# Side-chain replacements in a minibinder for a Streptomyces repeat protein

Let's begin with a tryptophan. It sat in a short helix near the end of the target chain, with a phenylalanine close by and a strand on either side. The target was a repeat domain-containing protein from Streptomyces, possibly a single domain of it, and the binder was a 66-residue miniprotein. Every structure and effect here was predicted, and none came from a binding measurement.

Target sequence: MNFTREVGGGWTGMDKVAAADFNGDGDGDLVATKKTTGELFLYIGNGKGGFKSTDDIGHGWTGIEQLAAGDFTGDGKADIVAVNKTDATLHLYTGNGSGVTHTKQIGSGWSKMTNLAAGDFNGDNRADVIATREDTGSLLLYPGTSGGGIGSGIEIGTSFNVMSHLTLTDINSDGRADVVAINRNSGDLFLYTSKSNSLNSGTAIGHGWNTFKHLI

Starting binder: MILYESENTLIKEEDGDYVLIFKLPSRSEGEYPYLRLPKEVREKSNAKLTVVWLDGLVFTITFKEQ

Folding the sequences together gives this model.
């Protein structure tokens, strides 16, 4: 297990981040949007918790409310799903290993969704989307489908509107992404392991997290 | 037992679990955010968990793949 600290002035200007294997080399990479310019940066991971390159791969991302990353197209290279600020539509941006290109709209009606995250929740080797419906507190799973789309929403949890910084990661290596989230009231870090389109009961695995800006 | 320590990171082992402590300059000792990884999780995980910004610090967590 490795930790990497990176202290850089460029991070204070970023507002949206996501982690995934963008270039297909098996190491985690990072994308981030620059708040003032709408540039999209790709940080290629070195496999040891650091980064070996940084590239400006796009623009116009000030118009995006939320984004998440995963392999929706099944080519071993991460893609981006993003919520358009103006009309609350969900869009797929296909990754090619060094950049992303808008492919299509894959959803609508996302104005009340928060905690957008992506990962292979159900273990079928295709990224899925999860999000909290803010007005009900429901945590919803949208299974990835062939062609990079998503299916109908499935409720997998309740009362997630108290949670923030929700992310998907396969923490127990069972082939299914699990949920990690911060209870913003207590500062506890919770783990919810996944089980066949549902979640097991949450376990507090940490504390002091209620001041972080990003968790991915 | 201390497994690793740096200016901003402390990793301890307690009863087979790893405790990852983020030594933020804005916090006092005892108030640091932490993450406890059970033995069974840390030995099997290939998870990536990134904290991008808190007090100008970025942390990445890399788990061993099973």
């Amino acid at each position: 297990m490795n930790f990497t600290r990176e202290v850089g002035g460029g991070w204070t200007g970023m507002d949206k981040v996501a982690a995934a294997d963008f270039n297909g080399d098996g190491d985690g990479d990072l994308v981030a949007t620059k708040k003032t310019t709408g540039e999209l940066f790709l940080y290629i991971g070195n496999g040891k918790g650091g980064f070996k390159s940084t590239d400006d791969i796009g623009h116009g991302w000030t118009g995006i409310e939320q984004l998440a990353a995963g392999d929706f197209t099944g080519d071993g290279k991460a893609d981006i799903v993003a919520v358009n600020k103006t009309d609350a539509t969900l869009h797929l941006y296909t990754g090619n290993g060094s950049g992303v290109t808008h492919t299509k709209q894959i959803g609508s009606g996302w104005s009340k969704m928060t905690n957008l995250a992506a990962g292979d929740f159900n273990g079928d080797n295709r990224a899925d989307v999860i999000a909290t419906r803010e007005d009900t507190g429901s945590l919803l799973l949208y299974p990835g489908t062939s062609g990079g789309g998503i299916g109908s929403g499935i409720e997998i949890g309740t009362s997630f509107n108290v949670m923030s910084h929700l992310t998907l990661t396969d923490i127990n290596s069972d082939g299914r992404a699990d949920v990690v989230a911060i209870n913003r009231n207590s500062g506890d870090l919770f783990l919810y392991t996944s089980k066949s389109n549902s979640l097991n009961s949450g376990t507090a695995i940490g504390h002091g997290w209620n001041t972080f800006k990003h968790l991915i | 037992m201390i497994l690793y320590e740096s200016e901003n990171t402390l990793i301890k082992e307690e009863d087979g679990d790893y405790v990852l402590i983020f030594k933020l300059p804005s916090r006092s000792e005892g108030e640091y955010p932490y993450l406890r990884l059970p033995k069974e999780v840390r030995e099997k995980s290939n998870a990536k968990l990134t904290v991008v910004w808190l007090d100008g610090l970025v942390f990445t967590i890399t788990f061993k793949e099973q």

That tryptophan was the target's Trp209. The binder's fourth strand paired with the target backbone just before it, and its fifth strand ran along the stretch after it. We'll compare each mutant with the parent, meaning the best design up to that point.

## Tyr34→Val + Leu57→Met

The binder's Tyr34, in strand 4, lay against target Gly206 and His207, while Leu57, in strand 6, grazed target Glu6. This mutant ranked worse than the parent.

Valine kept the backbone hydrogen bonds to His207 and Trp209 but no longer reached Gly206, and methionine settled against Glu6. Losing the ring's broad surface may have been the cost, though the two replacements could not be judged separately.

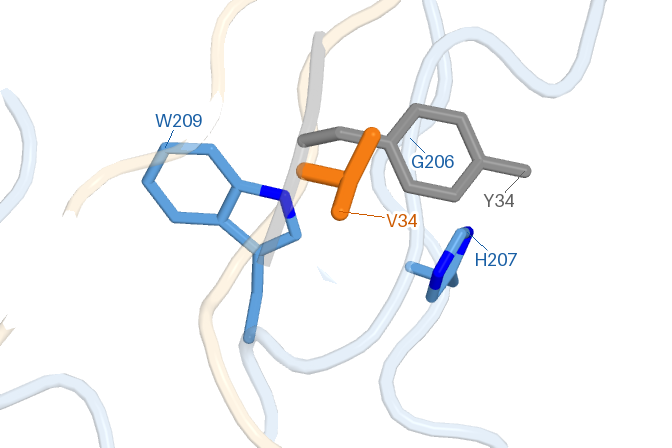
Tyr34→Val, with the old side chain in gray, the new one in orange, and target Gly206, His207 and Trp209 in blue. Here and below, any dashes link polar atoms that lie close in one sampled model; some don't hold up in repeat predictions, and the text doesn't count them.

## Phe22→Tyr

In the binder's third strand, Phe22 rested on the target's Trp209. Adding a hydroxyl to its ring was expected to reduce affinity.

The tyrosine could not be placed reliably, so any explanation is tentative. A polar group may have been hard to accommodate among the aromatic rings there.

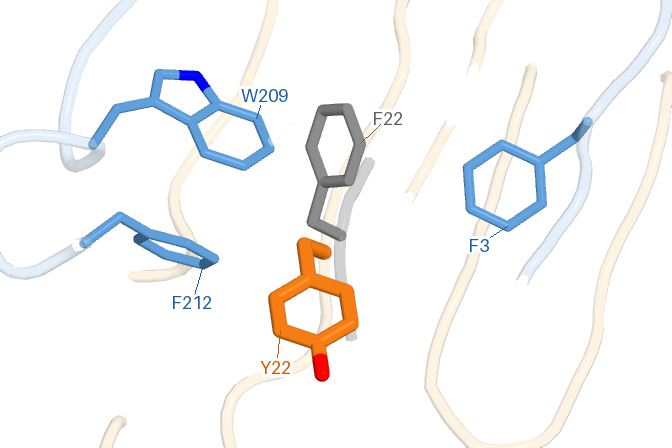
Phe22→Tyr with target Phe3, Trp209 and Phe212.

## Arg42→Phe

Arg42, in the binder's helix, had no lasting contact with the target. With phenylalanine there, the mutant scored above the parent and took its place.

The new ring met target Phe3. Elsewhere, binder Tyr4 and Ile11 reached target Asn2, and binder Leu37 reached target Ile205, although a hydrogen bond to target Ser173 was lost. A nonpolar ring probably covered Phe3 better than a flexible, charged chain could.

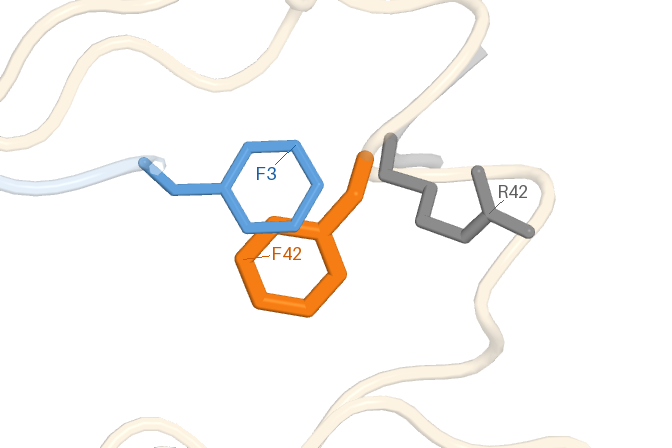
Arg42→Phe beside target Phe3.

## Val52→Leu

Now move to binder strand 5, where Val52 paired its backbone with target Lys213 and His214 and leaned on the histidine. Leucine left the ranking about where it was, and the parent stayed.

The longer side chain added contacts with target Trp11 and Lys213 while preserving the pairing. Notice that touching more of the target was not enough to improve the design.

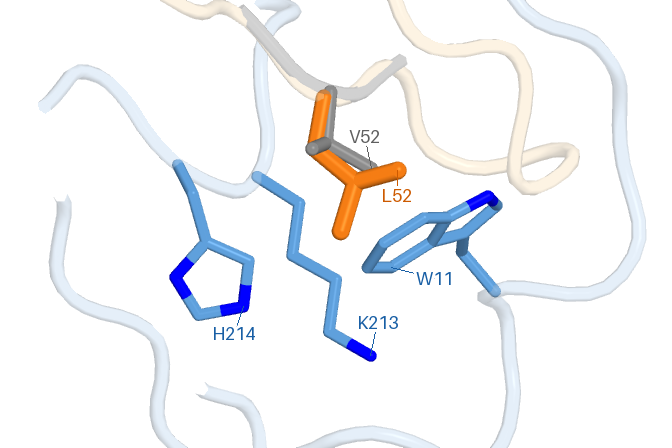
Val52→Leu with target Trp11, Lys213 and His214.

## Arg36→His

Arg36, in binder strand 4, was hydrogen-bonded to target Ile205, backbone to backbone. The histidine mutant ranked far worse.

That bond survived, while binder Tyr4 and Ile11 lost touch with target Asn2. These small changes did not explain so large a drop. Arginine's charge or length may have mattered, perhaps within the binder itself.

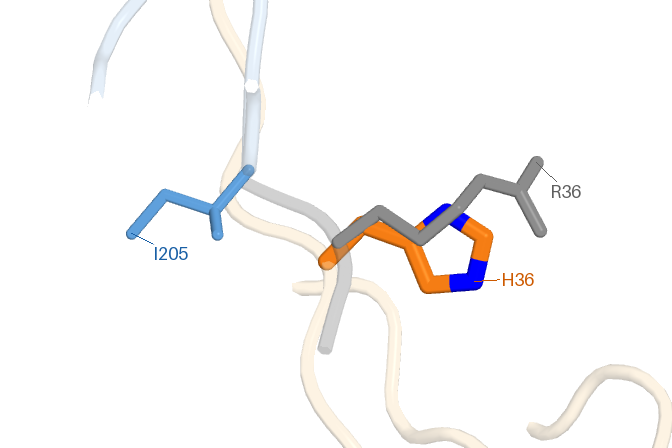
Arg36→His next to target Ile205.

## Leu35→Tyr

One position back along that strand, Leu35 touched target Leu189. Tyrosine scored below the parent.

It kept Leu189 and reached target Trp209, but binder Leu20 came away from target Phe3, and binder Tyr4 and Ile11 from Asn2. Making room for the larger ring may have shifted other parts of the interface.

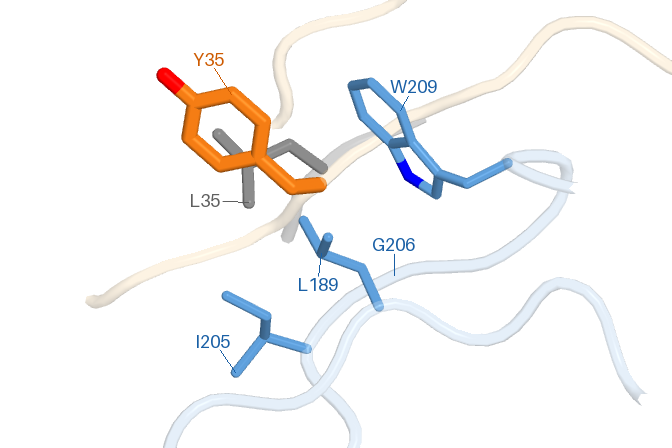
Leu35→Tyr among target Leu189, Ile205, Gly206 and Trp209.

## Thr62→Asn

Over in binder strand 6, Thr62 shared a backbone hydrogen bond with target Phe3. Asparagine was expected to enhance affinity greatly, and this mutant became the parent.

Yet Asn62 only brushed target Met1, Asn2 and Gly49. Binder Trp53 gained a hydrogen bond to target Thr211, while some packing on Asn2 and Phe3 disappeared. The contacts offered no clear reason for a gain of this size.

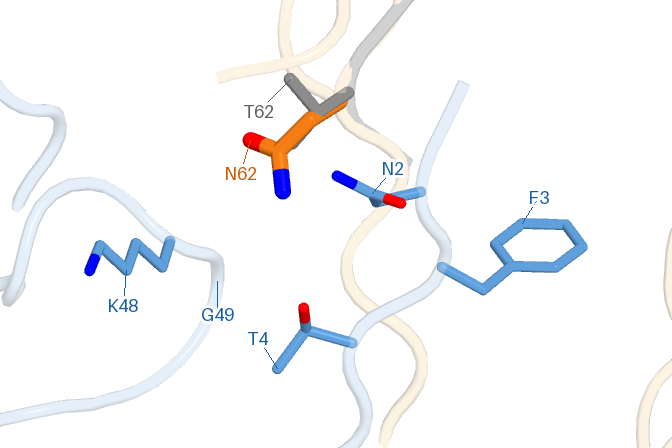
Thr62→Asn with target Asn2, Phe3, Thr4, Lys48 and Gly49.

## Val52→Asn

The binder's Val52 still lay on target His214, its backbone paired with that residue and Lys213. Putting asparagine there made the design rank worse.

The pairing held, and the amide added a hydrogen bond to His214. However, binder Phe22, Leu24 and Pro33 all lost contact with target Phe212. Since leucine had been tolerated, the position seemed to prefer a nonpolar side chain. A new hydrogen bond does not always repay the cost of taking an amide out of water.

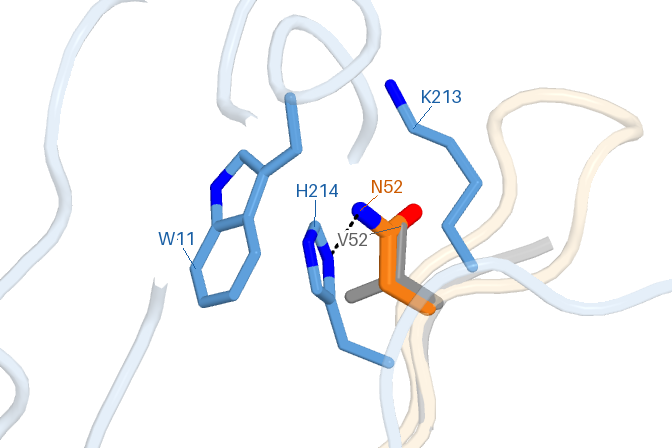
Val52→Asn with target Trp11, Lys213 and His214.

## Trp53→Ser + Val58→Leu

Trp53, in binder strand 5, touched target Thr211 and Phe212 and hydrogen-bonded to the threonine. Val58, in strand 6, paired with the backbone of target Glu6 and lay against Glu6 and Trp11. The double mutant ranked better, and both replacements were carried forward.

Serine kept only the Phe212 contact. Leucine now paired with target Val7 and Gly8 and nestled against Val7 and Trp11, while contacts with target Asn2 and Phe3 returned elsewhere. Strand 6 may have found a better fit, or shedding the bulky tryptophan may have helped. Neither replacement was tested alone.

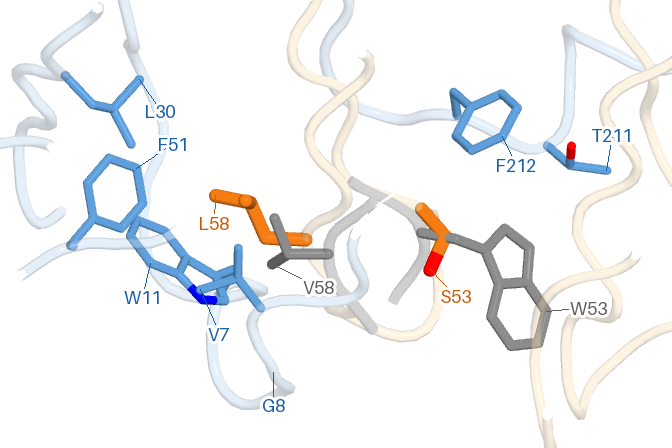
Trp53→Ser + Val58→Leu with target residues including Val7, Gly8, Trp11, Thr211 and Phe212.

## Thr9→Ile + Asn62→Phe

Thr9, in binder strand 2, scarcely reached target Thr4. In this parent, Asn62 made a backbone hydrogen bond with target Phe3. Together, the replacements scored far below the parent.

Isoleucine spread over target Thr4, Arg5 and Glu6, and phenylalanine kept the backbone bond while reaching target Ile171. Binder Tyr4 and Ile11 slid from target Asn2 to Met1, suggesting that added bulk had disturbed the fit around the target's N-terminus.

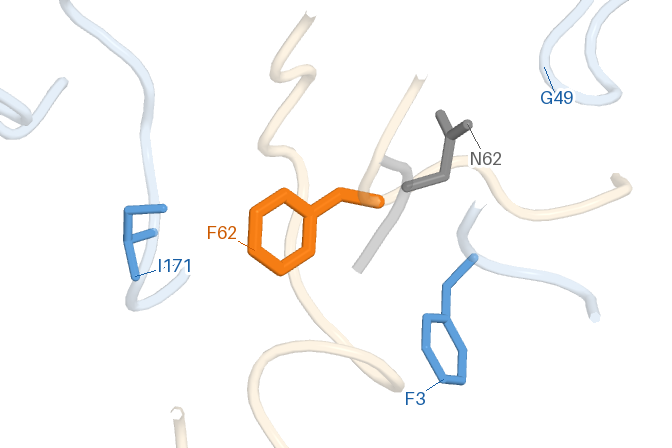
Asn62→Phe with target Phe3, Gly49 and Ile171.

## Leu37→Met + Glu65→Trp

Binder Leu37, in strand 4, sat against target Ile205, and Glu65, in the binder's tail, against target Met1. Predicted affinity hardly moved, so neither replacement was kept.

Methionine took over leucine's contact, and tryptophan covered both Met1 and Phe3. Other binder contacts with Met1 and Asn2 fell away, perhaps cancelling any benefit.

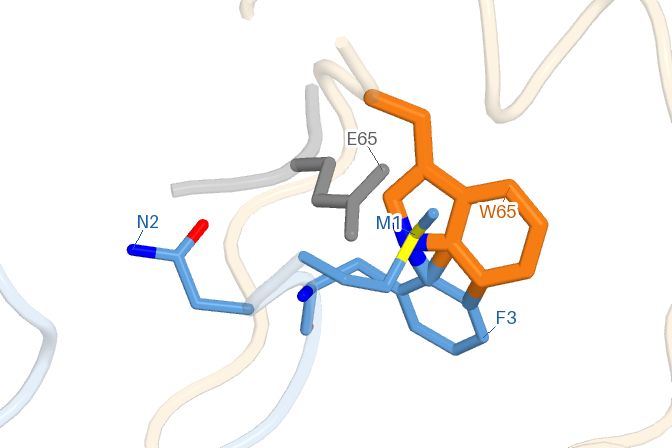
Glu65→Trp near target Met1, Asn2 and Phe3.

## Val51→Tyr

Let's return to our tryptophan. From binder strand 5, Val51 pointed into a cluster formed by target Trp209, Phe212 and Leu215. Tyrosine here was expected to reduce affinity.

Of that cluster it touched only Trp209. Binder Phe22 also lost Phe212, and binder Leu54 lost its backbone bond to target Thr211. The likely reading is that the space suited a compact hydrophobic group and tyrosine was too large.

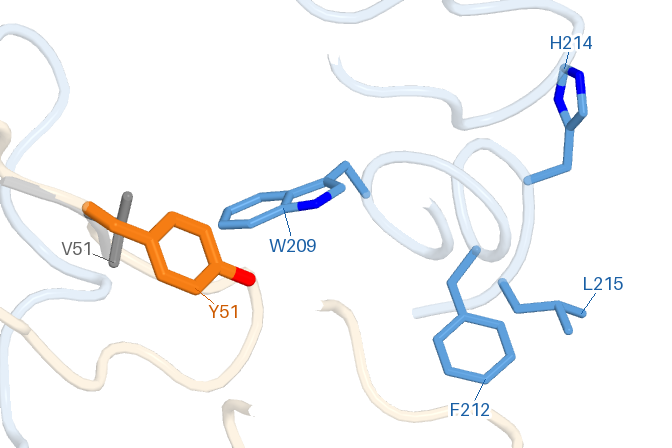
Val51→Tyr with target Trp209, Phe212, His214 and Leu215.

## Lys48→Arg + Thr50→Ile

On the same binder strand, the backbone of Lys48 hydrogen-bonded to target Thr169, while Thr50 both touched and paired with target Ile216. This mutant came out roughly level with the parent, which was retained.

Both backbone bonds persisted. Arginine reached target Asp27 and Gly28 and bonded to the backbone of Gly26, and isoleucine added target Leu30. Binder Val52 lost target Trp11, which may have offset those additions.

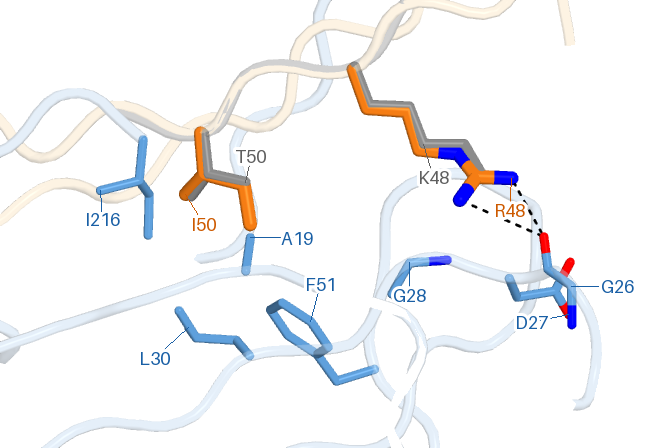
Lys48→Arg + Thr50→Ile with target residues including Gly26, Asp27, Gly28, Leu30 and Ile216.

## Ala47→Ser + Thr50→Arg

Ala47, in the binder loop before strand 5, was tucked against target Thr169 and Ile171, and Thr50 lay along target Ile216. The pair of replacements ranked worse.

Serine made hydrogen bonds to Thr169 and the backbone of target Asp170 but gave up Ile171, and binder Lys48 lost its bond to Thr169. Arginine kept Ile216 and added target Phe51. Each replacement put a more polar group near hydrophobic surface, so either could have been responsible.

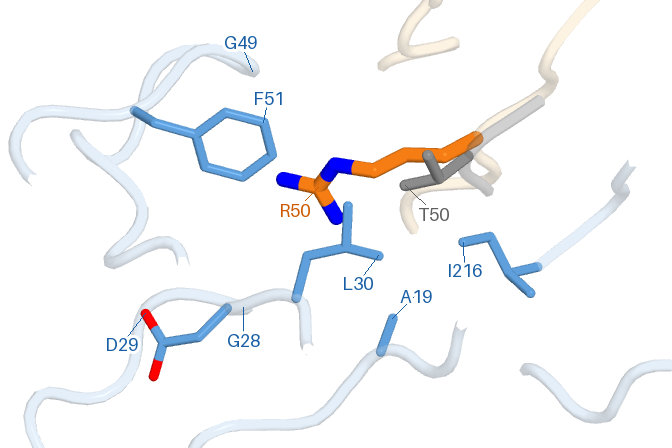
Thr50→Arg with target residues including Leu30, Phe51 and Ile216.

## Tyr4→Asp

In the binder's first strand, Tyr4 leaned on target Asn2. Aspartate scored about the same and was not adopted.

It only skimmed target Met1. Binder Phe59 picked up target Arg5, and binder Glu65 left Met1. The tyrosine's contact apparently contributed little.

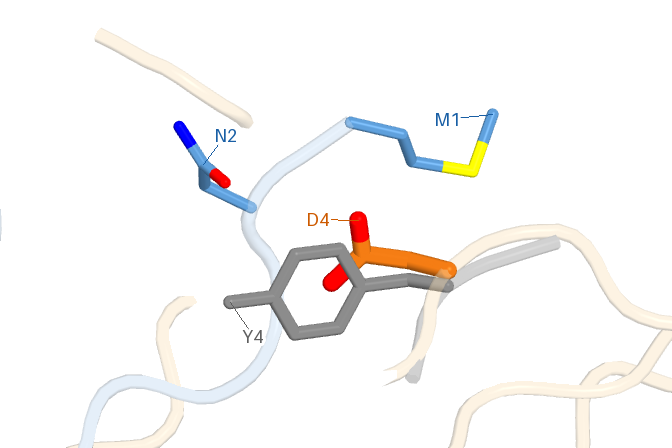
Tyr4→Asp beside target Met1 and Asn2.

## Tyr34→Arg + Ala47→Gly

Recall that binder Tyr34 covered target Gly206 and His207, and binder Ala47 touched target Thr169 and Ile171. Replacing both put the mutant below the parent.

Arginine, like valine earlier, kept the backbone bonds and lost Gly206. Glycine paired with the backbone of target Asp170 but had no methyl group to supply alanine's packing. Both losses of surface were plausible causes, although neither position was ever changed alone.

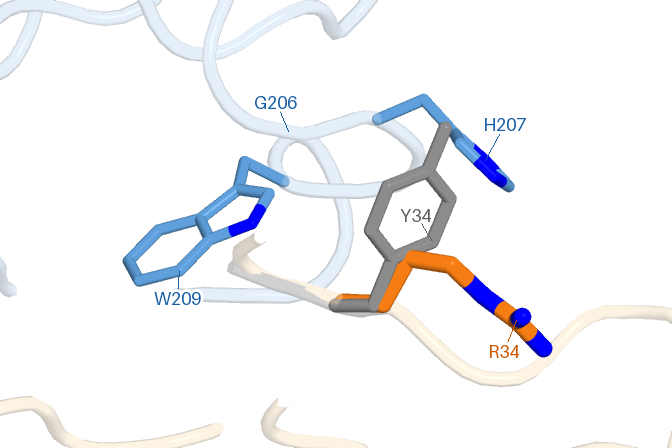
Tyr34→Arg with target Gly206, His207 and Trp209.

## Asn8→Tyr + Ile61→Asp

Asn8, in a binder loop, contacted target Glu6, and Ile61, in strand 6, made only glancing contact with target Phe3 and Thr4. This combination was expected to reduce affinity sharply.

Tyrosine stayed on Glu6 and aspartate met Thr4, but binder Leu20 lost Phe3 and binder Val51 lost target Leu215. Aspartate is charged and a poor strand former, so it may have unsettled the sheet, though the tyrosine could not be ruled out.

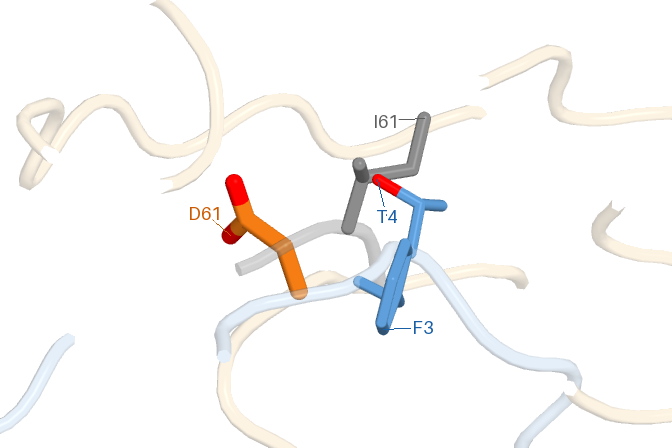
Ile61→Asp next to target Phe3 and Thr4.

## Thr9→Ile

Here binder Thr9, with its faint touch on target Thr4, was replaced by itself. The ranking was essentially unchanged, and the parent stood.

Isoleucine again lay across target Thr4, Arg5 and Glu6, while some binder contacts with Asn2 and Phe3 were lost. Now think back to Thr9→Ile + Asn62→Phe. Its large drop most likely came from the phenylalanine, alone or in combination with the isoleucine.

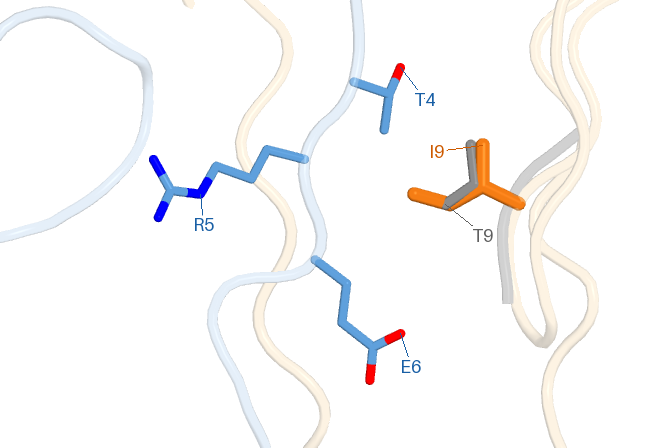
Thr9→Ile with target Thr4, Arg5 and Glu6.

## Arg42→Phe + Trp53→Ser + Val58→Leu + Thr62→Asn

The best design of the series carried these four replacements. It ranked far better than the starting binder, and its interface was predicted with confidence.

Final binder: MILYESENTLIKEEDGDYVLIFKLPSRSEGEYPYLRLPKEVFEKSNAKLTVVSLDGLLFTINFKEQ

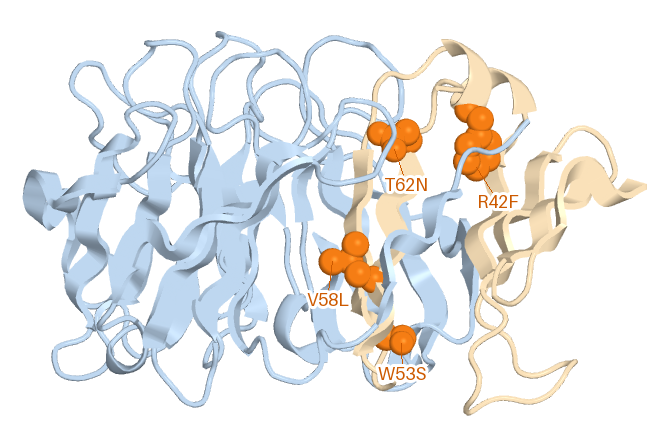
The whole final complex, with the target in pale blue, the binder in pale orange, and the side chains that differ from the start as orange spheres.

So what did this target want from a binder? The predictions favored a framework of backbone pairing: binder strand 4 with target Ile205 and His207, strand 5 with target Lys213, His214 and Ile216, and strand 6 with the target's N-terminal stretch.

On that framework, they favored nonpolar side chains of matching size. Binder Phe22 and a compact Val51 served target Trp209 and Phe212, leucine suited binder position 35, and valine or leucine suited position 52. Phenylalanine at binder position 42 joined Ile11, Tyr18 and Leu20 around target Phe3. The binder's Arg36 and Asn62 were strongly preferred, for reasons the contacts left open. Support for its Tyr34, Ala47, Ser53, Leu58 and Ile61 was less direct, coming only from paired replacements.

The predictions argued against tyrosine at binder positions 22, 35 and 51, histidine at 36 and asparagine at 52, and probably against phenylalanine at 62 and aspartate at 61. Extra contacts at the margins brought little. The favored designs kept the strands paired and the target's Phe3, Trp209 and Phe212 covered without crowding.